# Antibody Fv variants against a DUF3969 family protein from Eubacteriales

Target sequence: MFMNFLDNIISENEEKILLINIVGVLETLRKGNLSINEAEKFLFSPYFINKLKRGDCNYEIIDILERGCELEDIASLLPQNLEKNIMELKEQALKVIKKYPKFENKFWV

Starting heavy chain (HC) and light chain (LC), each numbered sequentially: VH: QVQLVQSGAEVKKPGASVKVSCKASGYSFTIHEIHWVRQAPGQGLEWMGYIFPYNGETEYNQKFKDRVTMTRDTSTSTVYMELSSLRSEDTAVYYCARETFSSRSLDYWGQGTLVTVSS VL: DVVMTQSPLSLPVTLGQPASISCRSSQSLLRRHGNTFLHWFQQRPGQSPRRLIYKVSTRASGVPDRFSGSGSGTDFTLKISRVEAEDVGVYYCSQSTELPYTFGGGTKVEIK

The two are predicted to dock like this:
């Protein structure tokens, strides 16, 4: 995932890539191959969300990330609910991806 | 339950400073902006600025830029707004309010702090 | 700064009847992805403001469905379908599209 910090605005293609990464992080977290602390360092960071807000990012993505910041509280207070919440966020992200256009060009040429 | 509790009313003389506190509870303090809005008696609402408690970043309404300072203390989940060089026009109720990123709106408000500036 | 103009300034209404408040911005509030950061707040006598509607038409949690918001671009409306006694107060529109955030001048709703 790659963003241009100079203008704080990300393209539709970058938003789609971000959503794919969110799904990947959530599944990796659900499988136990990523800790919540690592997920917070990677995507569920208030600093990162603030930058996306300033760049006028799709609010549906911001909602998912904001909810992702709450996963540690769920793990601490209601651990039996953690997997359900991870899966709900993943499904939310998958629904949002469907609204994005197909990639038209090779990404890693 | 999200709650913002502010410090008590203050009476100040022109030229003094005032520092109002806003203690947050019921949510993860650092992930949401705290905004300050004031309301002069019988008047509407005026936005003063915000602080982002995660890193202390601030933005101020240009009208107040040289007189307002916002700070936070993450260990007590408290933000502060200090307004200096007070005038009678600064007599108002001062509110803190929380903004979530996804709504970009002020969803919870403190009870307000009356600051009276009189000679 | 974005100027927010509300009308009317005072709105006496009969209990059980509809009420409508207009808000106009000096420039379009439309952002990417159809986002429009236009919000409505209610301030009951002696109380702090309370969020009613955000992003034009989304009701805040705990707000009765007799409140609805609509509009686009520069013209927005808050409607109360059947006014109740507890709806007395001042209503403000607000924009958070640009800094500084700005509010309308308020509309005082009273029971006549």
């Amino acid at each position: 995932m790659f963003m241009n910090f100079l203008d704080n605005i990300i393209s539709e293609n970058e938003e789609k890539i971000l959503l794919i990464n969110i799904v990947g992080v959530l599944e990796t977290l659900r499988k136990g191959n990523l800790s919540i602390n690592e997920a917070e360092k990677f995507l569920f960071s208030p600093y990162f969300i603030n930058k996306l807000k300033r760049g006028d990012c799709n609010y549906e993505i911001i909602d998912i990330l904001e909810r992702g910041c709450e996963l540690e509280d769920i793990a601490s207070l209601l651990p039996q609910n953690l997997e359900k919440n991870i899966m709900e966020l993943k499904e939310q992200a998958l629904k949002v991806i469907k609204k994005y256009p197909k990639f038209e060009n090779k990404f890693w040429v | 339950q999200v709650q913002l509790v502010q410090s008590g009313a203050e009476v100040k003389k022109p030229g003094a400073s005032v520092k109002v506190s806003c203690k947050a509870s019921g949510y993860s303090f650092t992930i949401h902006e705290i905004h300050w809005v004031r309301q002069a008696p019988g008047q509407g609402l005026e936005w003063m600025g915000y602080i982002f408690p995660y890193n202390g970043e601030t933005e101020y309404n240009q009208k107040f830029k040289d007189r307002v300072t916002m700070t936070r203390d993450t260990s007590t989940s408290t933000v502060y707004m200090e307004l200096s060089s007070l005038r009678s026009e600064d007599t108002a109720v001062y509110y803190c309010a929380r903004e979530t990123f996804s709504s970009r709106s002020l969803d919870y408000w403190g009870q307000g702090t009356l600051v009276t500036v009189s000679s | 700064d974005v100027v927010m103009t509300q009308s009317p300034l005072s709105l006496p209404v009969t209990l059980g009847q509809p009420a409508s408040i207009s808000c106009r911005s000096s420039q379009s509030l439309l952002r990417r992805h159809g986002n429009t950061f236009l919000h409505w707040f209610q301030q009951r006598p002696g109380q702090s403001p309370r969020r009613l509607i955000y992003k034009v038409s989304t009701r805040a949690s705990g707000v009765p469905d007799r409140f609805s918001g609509s509009g686009s671009g520069t013209d927005f409306t808050l409607k109360i379908s059947r006014v109740e006694a507890e709806d007395v107060g001042v209503y403000y529109c607000s924009q958070s599209t640009e800094l500084p955030y700005t509010f309308g001048g308020g509309t005082k709703v009273e029971i006549k």

All structures and outcomes here are computed predictions, not experimental measurements.

## HC phenylalanine 52 to leucine, LC arginine 32 to valine, LC tyrosine 101 to tryptophan

Relative to the starting design, these replacements make a far poorer predicted binder. No reliable complex emerges, so the starting design remains the running best.

HC Phe52 normally rests on target Pro46 and Asn50, while LC Tyr101 only grazes target Lys53. LC Arg32 forms a salt bridge with target Glu15 and hydrogen bonds to the target backbone at Ile10, Gly55 and Asp56. Valine cannot supply that polar network, a plausible but unisolated cause.

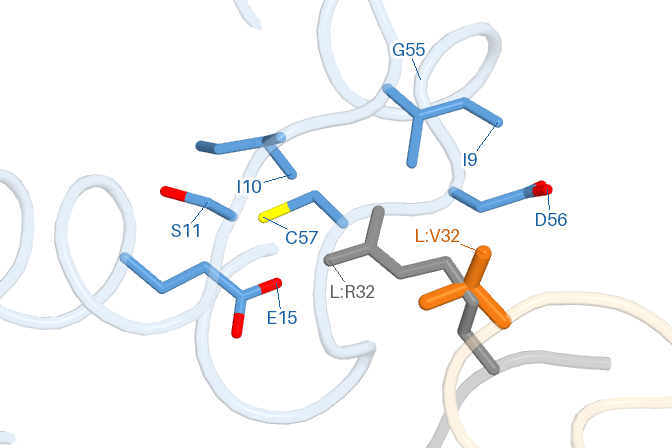
LC arginine 32 to valine near target Ile10, Glu15, Gly55 and Asp56, with the old side chain gray, the new one orange and the target blue. The close-ups each come from a single predicted structure, whose polar contacts are dashed; a bond that most other predictions lack is treated as absent in the text.

## HC isoleucine 31 to asparagine, LC asparagine 35 to glutamine

Consider this pair, which improves predicted binding and becomes the running best.

In CDR-H1, Ile31 lies against target Pro46 and Cys69. Asparagine keeps the proline contact and hydrogen bonds to target Glu70. In CDR-L1, the longer Gln35 still touches target Tyr59 and now bonds to its backbone. HC Ser28 also gains a bond to target Asp73. Both amides appear to suit their polar surroundings, though their contributions cannot be separated.

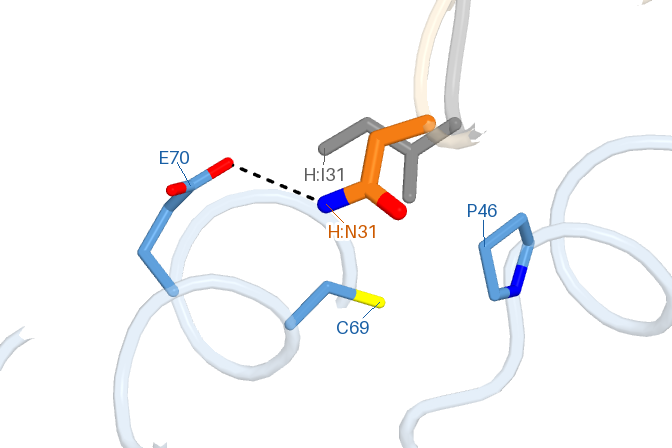
HC isoleucine 31 to asparagine near target Pro46, Cys69 and Glu70.

## HC serine 28 to tryptophan, LC arginine 32 to proline

Introducing these replacements lowers predicted affinity, and neither is kept.

HC Trp28 leans on target Asp73 where serine made a hydrogen bond. LC Pro32 still touches target Asp56 but loses arginine's backbone bonds and its bridge to target Glu15. HC Glu57 also loses its bond to target Asn50. Trading polar partners for simple contact probably costs binding.

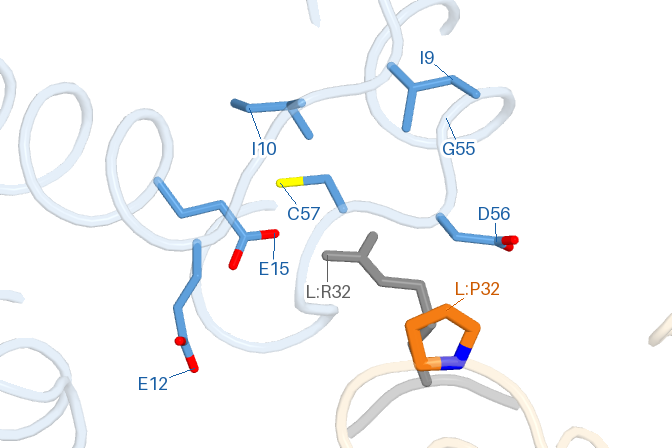
LC arginine 32 to proline near target Ile10, Glu15, Gly55 and Asp56.

## HC glutamate 99 to leucine, LC arginine 31 to proline

With this variant, predicted affinity falls far below the running best, and the model finds no dependable pose.

HC Glu99, in CDR-H3, pairs with target Lys53, and LC Arg31 pairs with target Asp56. Neither new residue can form a salt bridge, and proline may also distort CDR-L1.

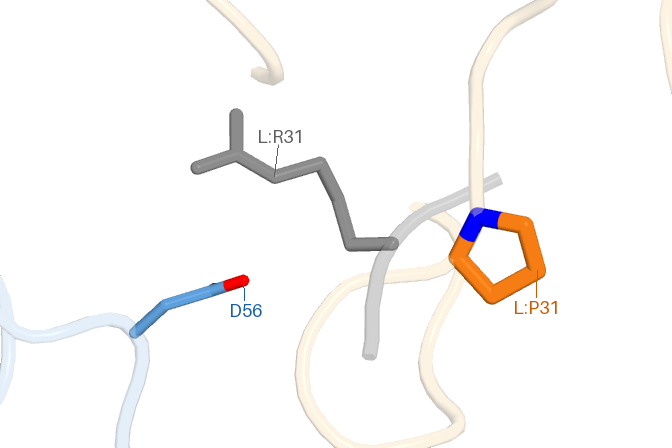
LC arginine 31 to proline near target Asp56, with the variant laid onto the earlier pose.

## HC phenylalanine 52 to tryptophan, HC serine 102 to aspartate

This pair is predicted to bind far more loosely than the running best, with no settled complex.

Tryptophan may be too bulky where HC Phe52 meets target Pro46 and Asn50. HC Ser102 touches target Ile62 and Asp63 and hydrogen bonds to target Glu66, so aspartate there would probably be repelled by the neighboring acids.

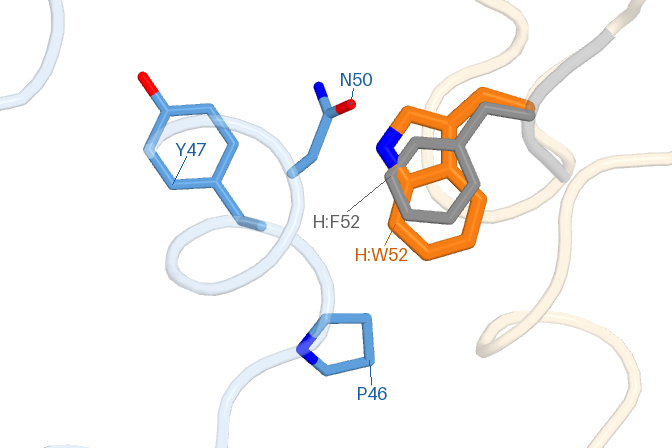
HC phenylalanine 52 to tryptophan near target Pro46, Tyr47 and Asn50, with the variant laid onto the earlier pose.

## HC asparagine 31 to lysine, LC glutamine 35 to asparagine

Relative to the running best, these replacements make a much poorer predicted binder.

HC Lys31 touches target Pro46 and bonds to the backbone of target Cys69, but loses the bond to target Glu70 despite its complementary charge. The shorter LC Asn35 gives up the backbone bond to target Tyr59, and HC Ser28 lets go of target Asp73. Precise reach seems to matter more here than added charge.

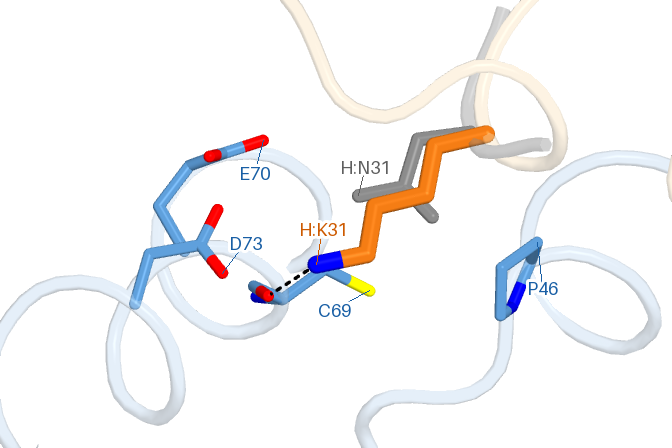
HC asparagine 31 to lysine near target Pro46, Cys69, Glu70 and Asp73.

## LC arginine 31 to lysine, LC arginine 32 to methionine, LC histidine 33 to valine

Consider this CDR-L1 trio, which sharply worsens predicted binding and yields no credible pose.

Lysine preserves the charge facing target Asp56. Methionine and valine, however, cannot replace the salt bridge and hydrogen bond that LC Arg32 and His33 make with target Glu15. Leaving that acid unpartnered is a likely cost.

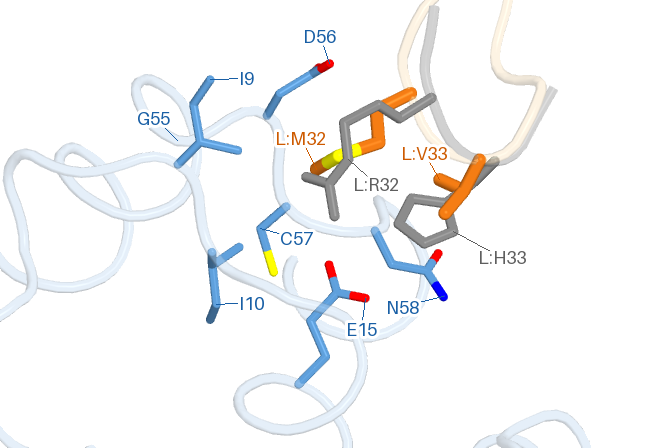
LC arginine 32 to methionine and histidine 33 to valine near target Glu15, Asp56 and Asn58, with the variant laid onto the earlier pose.

## HC tyrosine 27 to lysine, HC serine 28 to threonine, LC leucine 30 to valine

Introducing these replacements raises predicted affinity, and all three enter the running best.

HC Tyr27 has no lasting target contact, whereas lysine bridges to target Glu40 and touches target Asp73, plausibly suiting this acidic edge. HC Thr28 exchanges serine's bond to Asp73 for contact with target Glu70.

LC position 30 stays clear of the target. Nearby, LC Gln35 gains backbone bonds to target Asp56 and Cys57, while LC Arg32 loses its backbone bond to Asp56.

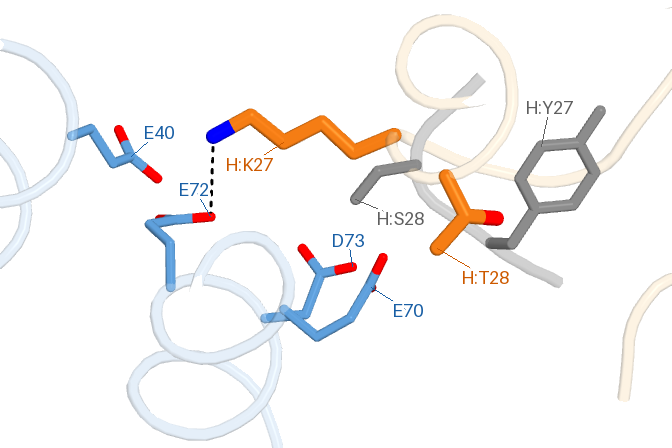
HC tyrosine 27 to lysine and serine 28 to threonine near target Glu40, Glu70, Glu72 and Asp73, with the old binder laid onto the new pose.

## HC glutamate 99 to aspartate, LC arginine 31 to glutamate

In this variant, predicted affinity drops steeply relative to the running best.

HC Asp99 keeps its charge but seems too short to reach target Lys53. LC Glu31 places a negative charge beside target Asp56, turning attraction into likely repulsion. LC Arg32 then pairs with Asp56 and abandons target Glu15.

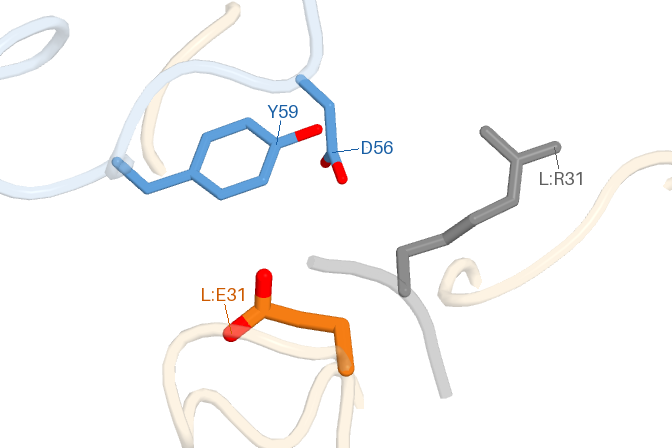
LC arginine 31 to glutamate near target Asp56 and Tyr59.

## HC threonine 28 to serine, HC asparagine 31 to isoleucine, LC glutamine 35 to asparagine

These reversions are predicted to bind more loosely than the running best.

HC Ser28 only brushes target Glu70, and HC Ile31 trades the hydrogen bond to that residue for contact with target Cys69. LC Asn35 still touches target Tyr59 but loses glutamine's bonds to the target backbone at Asp56, Cys57 and Tyr59, consistent with a need for the longer amide.

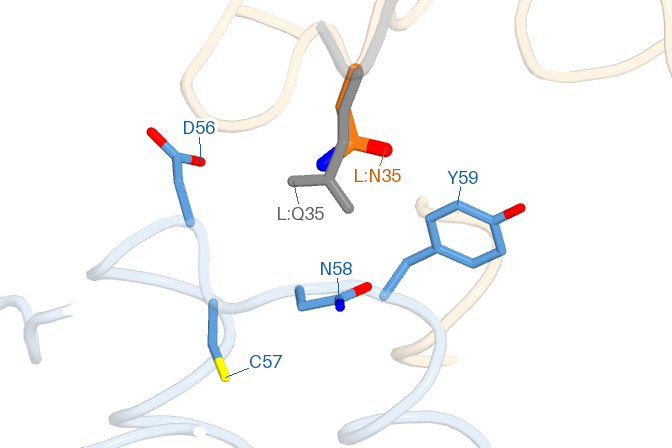
LC glutamine 35 to asparagine near target Asp56, Cys57, Asn58 and Tyr59.

## HC glutamate 33 to glutamine, HC phenylalanine 101 to lysine

Relative to the running best, this pair makes a far poorer predicted binder with no trustworthy pose.

HC Glu33 bridges to target Lys53 and Arg54, which neutral glutamine cannot do. HC Phe101 lies against target Ile49, Asn50, Lys53 and Glu66. Together the replacements remove an acid and add a base beside positive target residues, but this variant alone cannot apportion the loss.

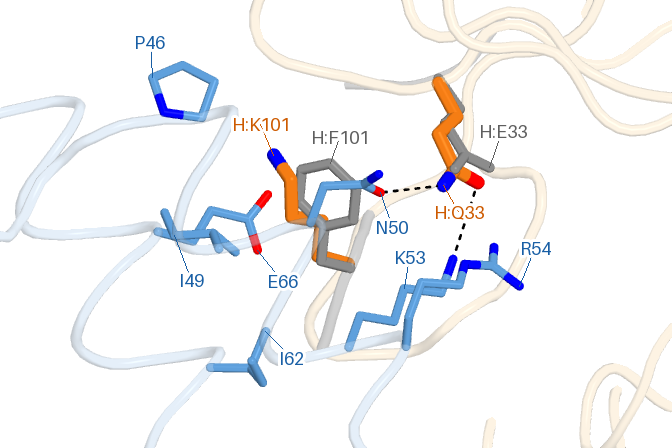
HC phenylalanine 101 to lysine and glutamate 33 to glutamine near target Asn50, Lys53, Arg54 and Glu66.

## HC lysine 27 to tyrosine, HC tyrosine 54 to alanine, LC glutamine 35 to asparagine

Consider these replacements, which greatly worsen predicted binding.

HC Tyr27 forfeits the bridge to target Glu40. In CDR-H2, Ala54 still touches target Tyr47 and bonds to it through the backbone, but no longer covers target Pro46 as the ring did. LC Asn35 only skims target Asn58 and Tyr59. HC Asn31 also leaves Pro46 and HC Arg104 leaves target Lys53, suggesting widespread loosening.

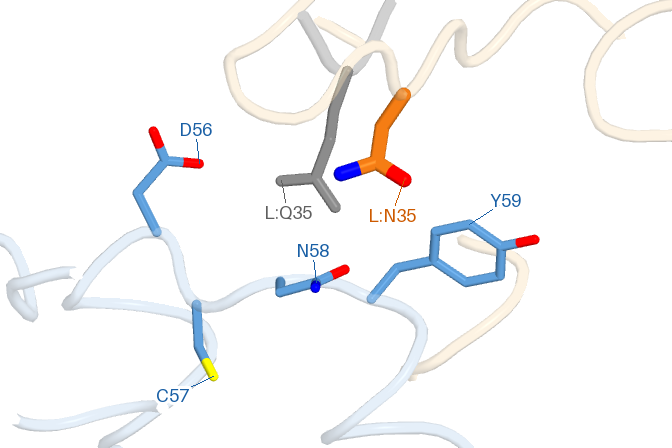
LC glutamine 35 to asparagine near target Asp56, Cys57, Asn58 and Tyr59.

## HC phenylalanine 101 to lysine

Introducing phenylalanine 101 to lysine alone raises predicted affinity and gives a new running best.

Lysine retains the contacts with target Ile49, Asn50 and Glu66, including the backbone bond to Glu66. It leaves target Lys53 and adds a hydrogen bond to Asn50. Its aliphatic stem apparently substitutes for the ring while its tip finds a polar partner. HC Phe52 gains contact with target Tyr47, though HC Ser102 loses a bond to Glu66.

The previous loss with this lysine therefore points to HC glutamate 33 to glutamine, alone or in combination.

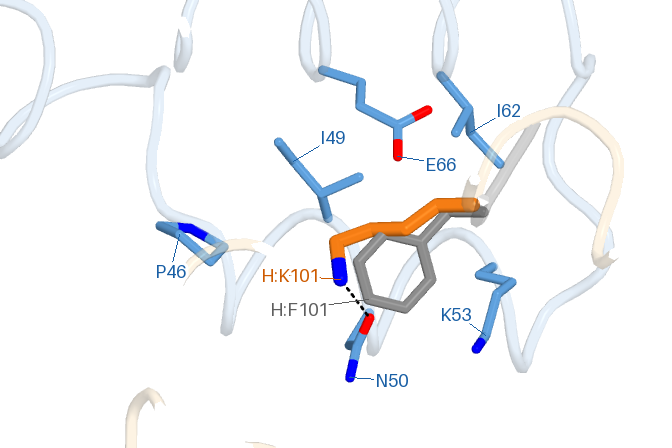
HC phenylalanine 101 to lysine near target Ile49, Asn50, Lys53 and Glu66.

## HC tyrosine 50 to serine

With tyrosine 50 to serine, predicted affinity decreases relative to the running best.

HC Tyr50 scarcely reaches target Arg54, and serine makes no steady contact, so direct interactions explain little. HC Lys101 loses its bond to target Asn50 and HC His32 leaves target Glu66, although HC Ser102 regains its bond there. The ring may support neighboring loops.

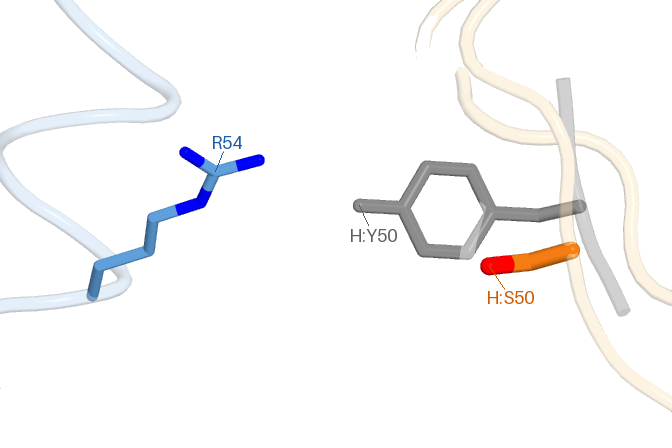
HC tyrosine 50 to serine near target Arg54.

## HC leucine 106 to phenylalanine, LC arginine 31 to lysine, LC threonine 58 to aspartate

This trio is probably indistinguishable from the running best in predicted binding, and is not carried forward.

HC position 106 and LC position 58 have no steady target contact before or after. LC Lys31 preserves the bridge to target Asp56, suggesting that either base serves. That makes LC positions 32 and 33 the likelier source of the earlier CDR-L1 trio's loss.

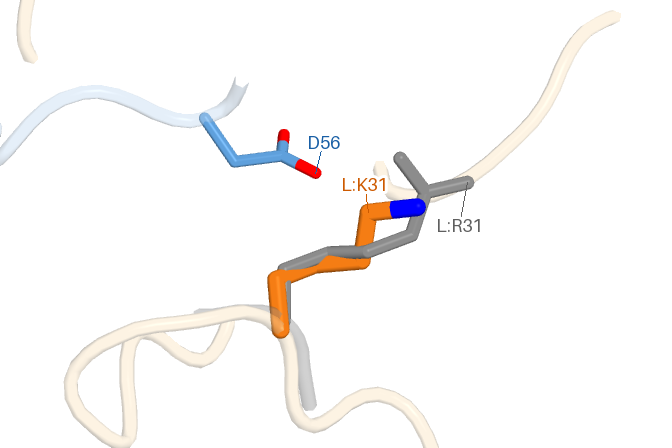
LC arginine 31 to lysine near target Asp56.

## HC glutamate 99 to alanine, HC lysine 101 to phenylalanine, LC arginine 32 to lysine

Relative to the running best, these replacements make a poorer predicted binder.

HC Ala99 loses the bridge to target Lys53. HC Phe101 touches Lys53 again but cannot hydrogen bond to target Asn50. LC Lys32 keeps the bridge to target Glu15 and the backbone bond to target Ile10, while switching from target Gly55 to Asp56. The HC changes look costlier, though none is isolated here.

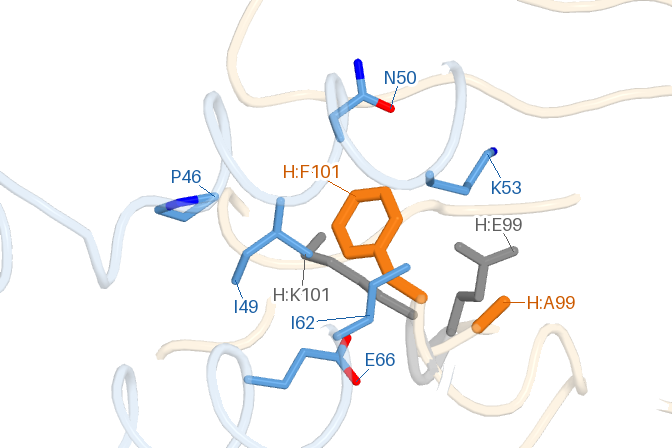
HC lysine 101 to phenylalanine and glutamate 99 to alanine near target Ile49, Asn50, Lys53 and Glu66.

## HC asparagine 31 to threonine, HC tyrosine 50 to serine, LC arginine 31 to phenylalanine

Consider this combination, which severely worsens predicted binding and leaves no convincing pose.

Threonine may not reproduce the bonds from HC Asn31 to target Glu70 and the backbone of target Cys69. LC Phe31 cannot pair with target Asp56, and HC Ser50 is already unfavorable alone.

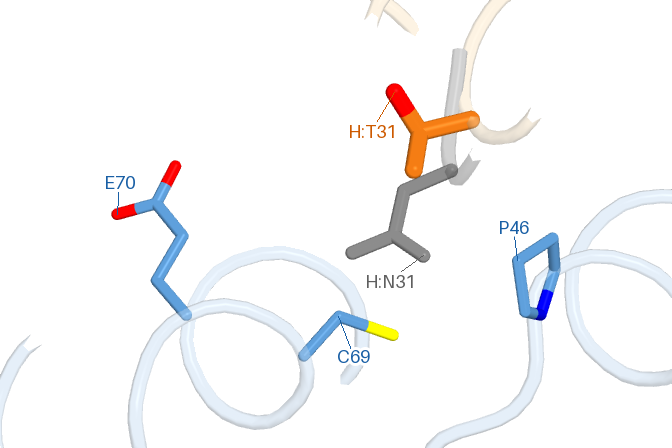
HC asparagine 31 to threonine near target Pro46, Cys69 and Glu70.

## The overall best design

The best design carries HC Lys27, Thr28, Asn31 and Lys101 with LC Val30 and Gln35. It is predicted to bind far better than the start, with moderate confidence in the interface.

Final sequences: VH: QVQLVQSGAEVKKPGASVKVSCKASGKTFTNHEIHWVRQAPGQGLEWMGYIFPYNGETEYNQKFKDRVTMTRDTSTSTVYMELSSLRSEDTAVYYCARETKSSRSLDYWGQGTLVTVSS VL: DVVMTQSPLSLPVTLGQPASISCRSSQSLVRRHGQTFLHWFQQRPGQSPRRLIYKVSTRASGVPDRFSGSGSGTDFTLKISRVEAEDVGVYYCSQSTELPYTFGGGTKVEIK

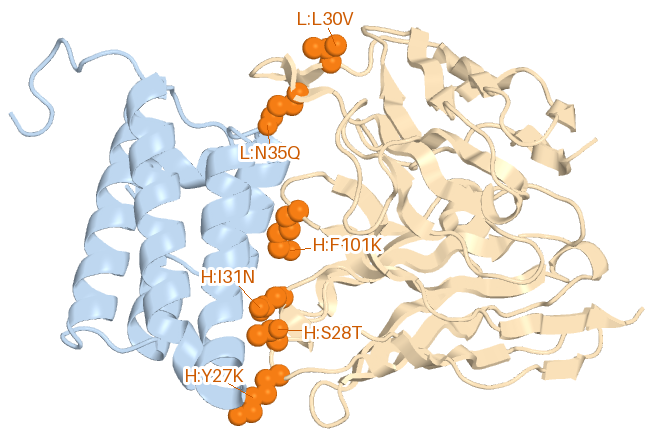
The final complex, with the target pale blue, the binder pale orange and side chains that differ from the start as orange spheres.

## What the target wants

The predictions favor matching the target's charged patches. Its helical Lys53 and Arg54 face glutamates at HC 33, 57 and 99. Its Asp56 and Glu15 suit bases at LC 31, LC 32 and HC 104, plus a hydrogen-bonding histidine at LC 33. HC Lys27 meets an acidic edge, pairing with target Glu72 in the final model rather than Glu40.

Polar side chains with suitable reach are also favored: HC Thr28 and Asn31 at target Glu70, HC Lys101 at target Asn50, and LC Gln35 along the target backbone from Asp56 to Tyr59. HC Phe52 and Tyr54 provide aromatic cover for target Pro46 and Tyr47, and HC Tyr50 is worth keeping despite little direct contact.

The predictions discourage neutralizing or shortening HC Glu33 and Glu99, shortening LC Gln35, placing acids at LC 31 or HC 102, and putting nonpolar residues at LC 31 to 33. These warnings rest on combined replacements, so each is an inference about the individual position.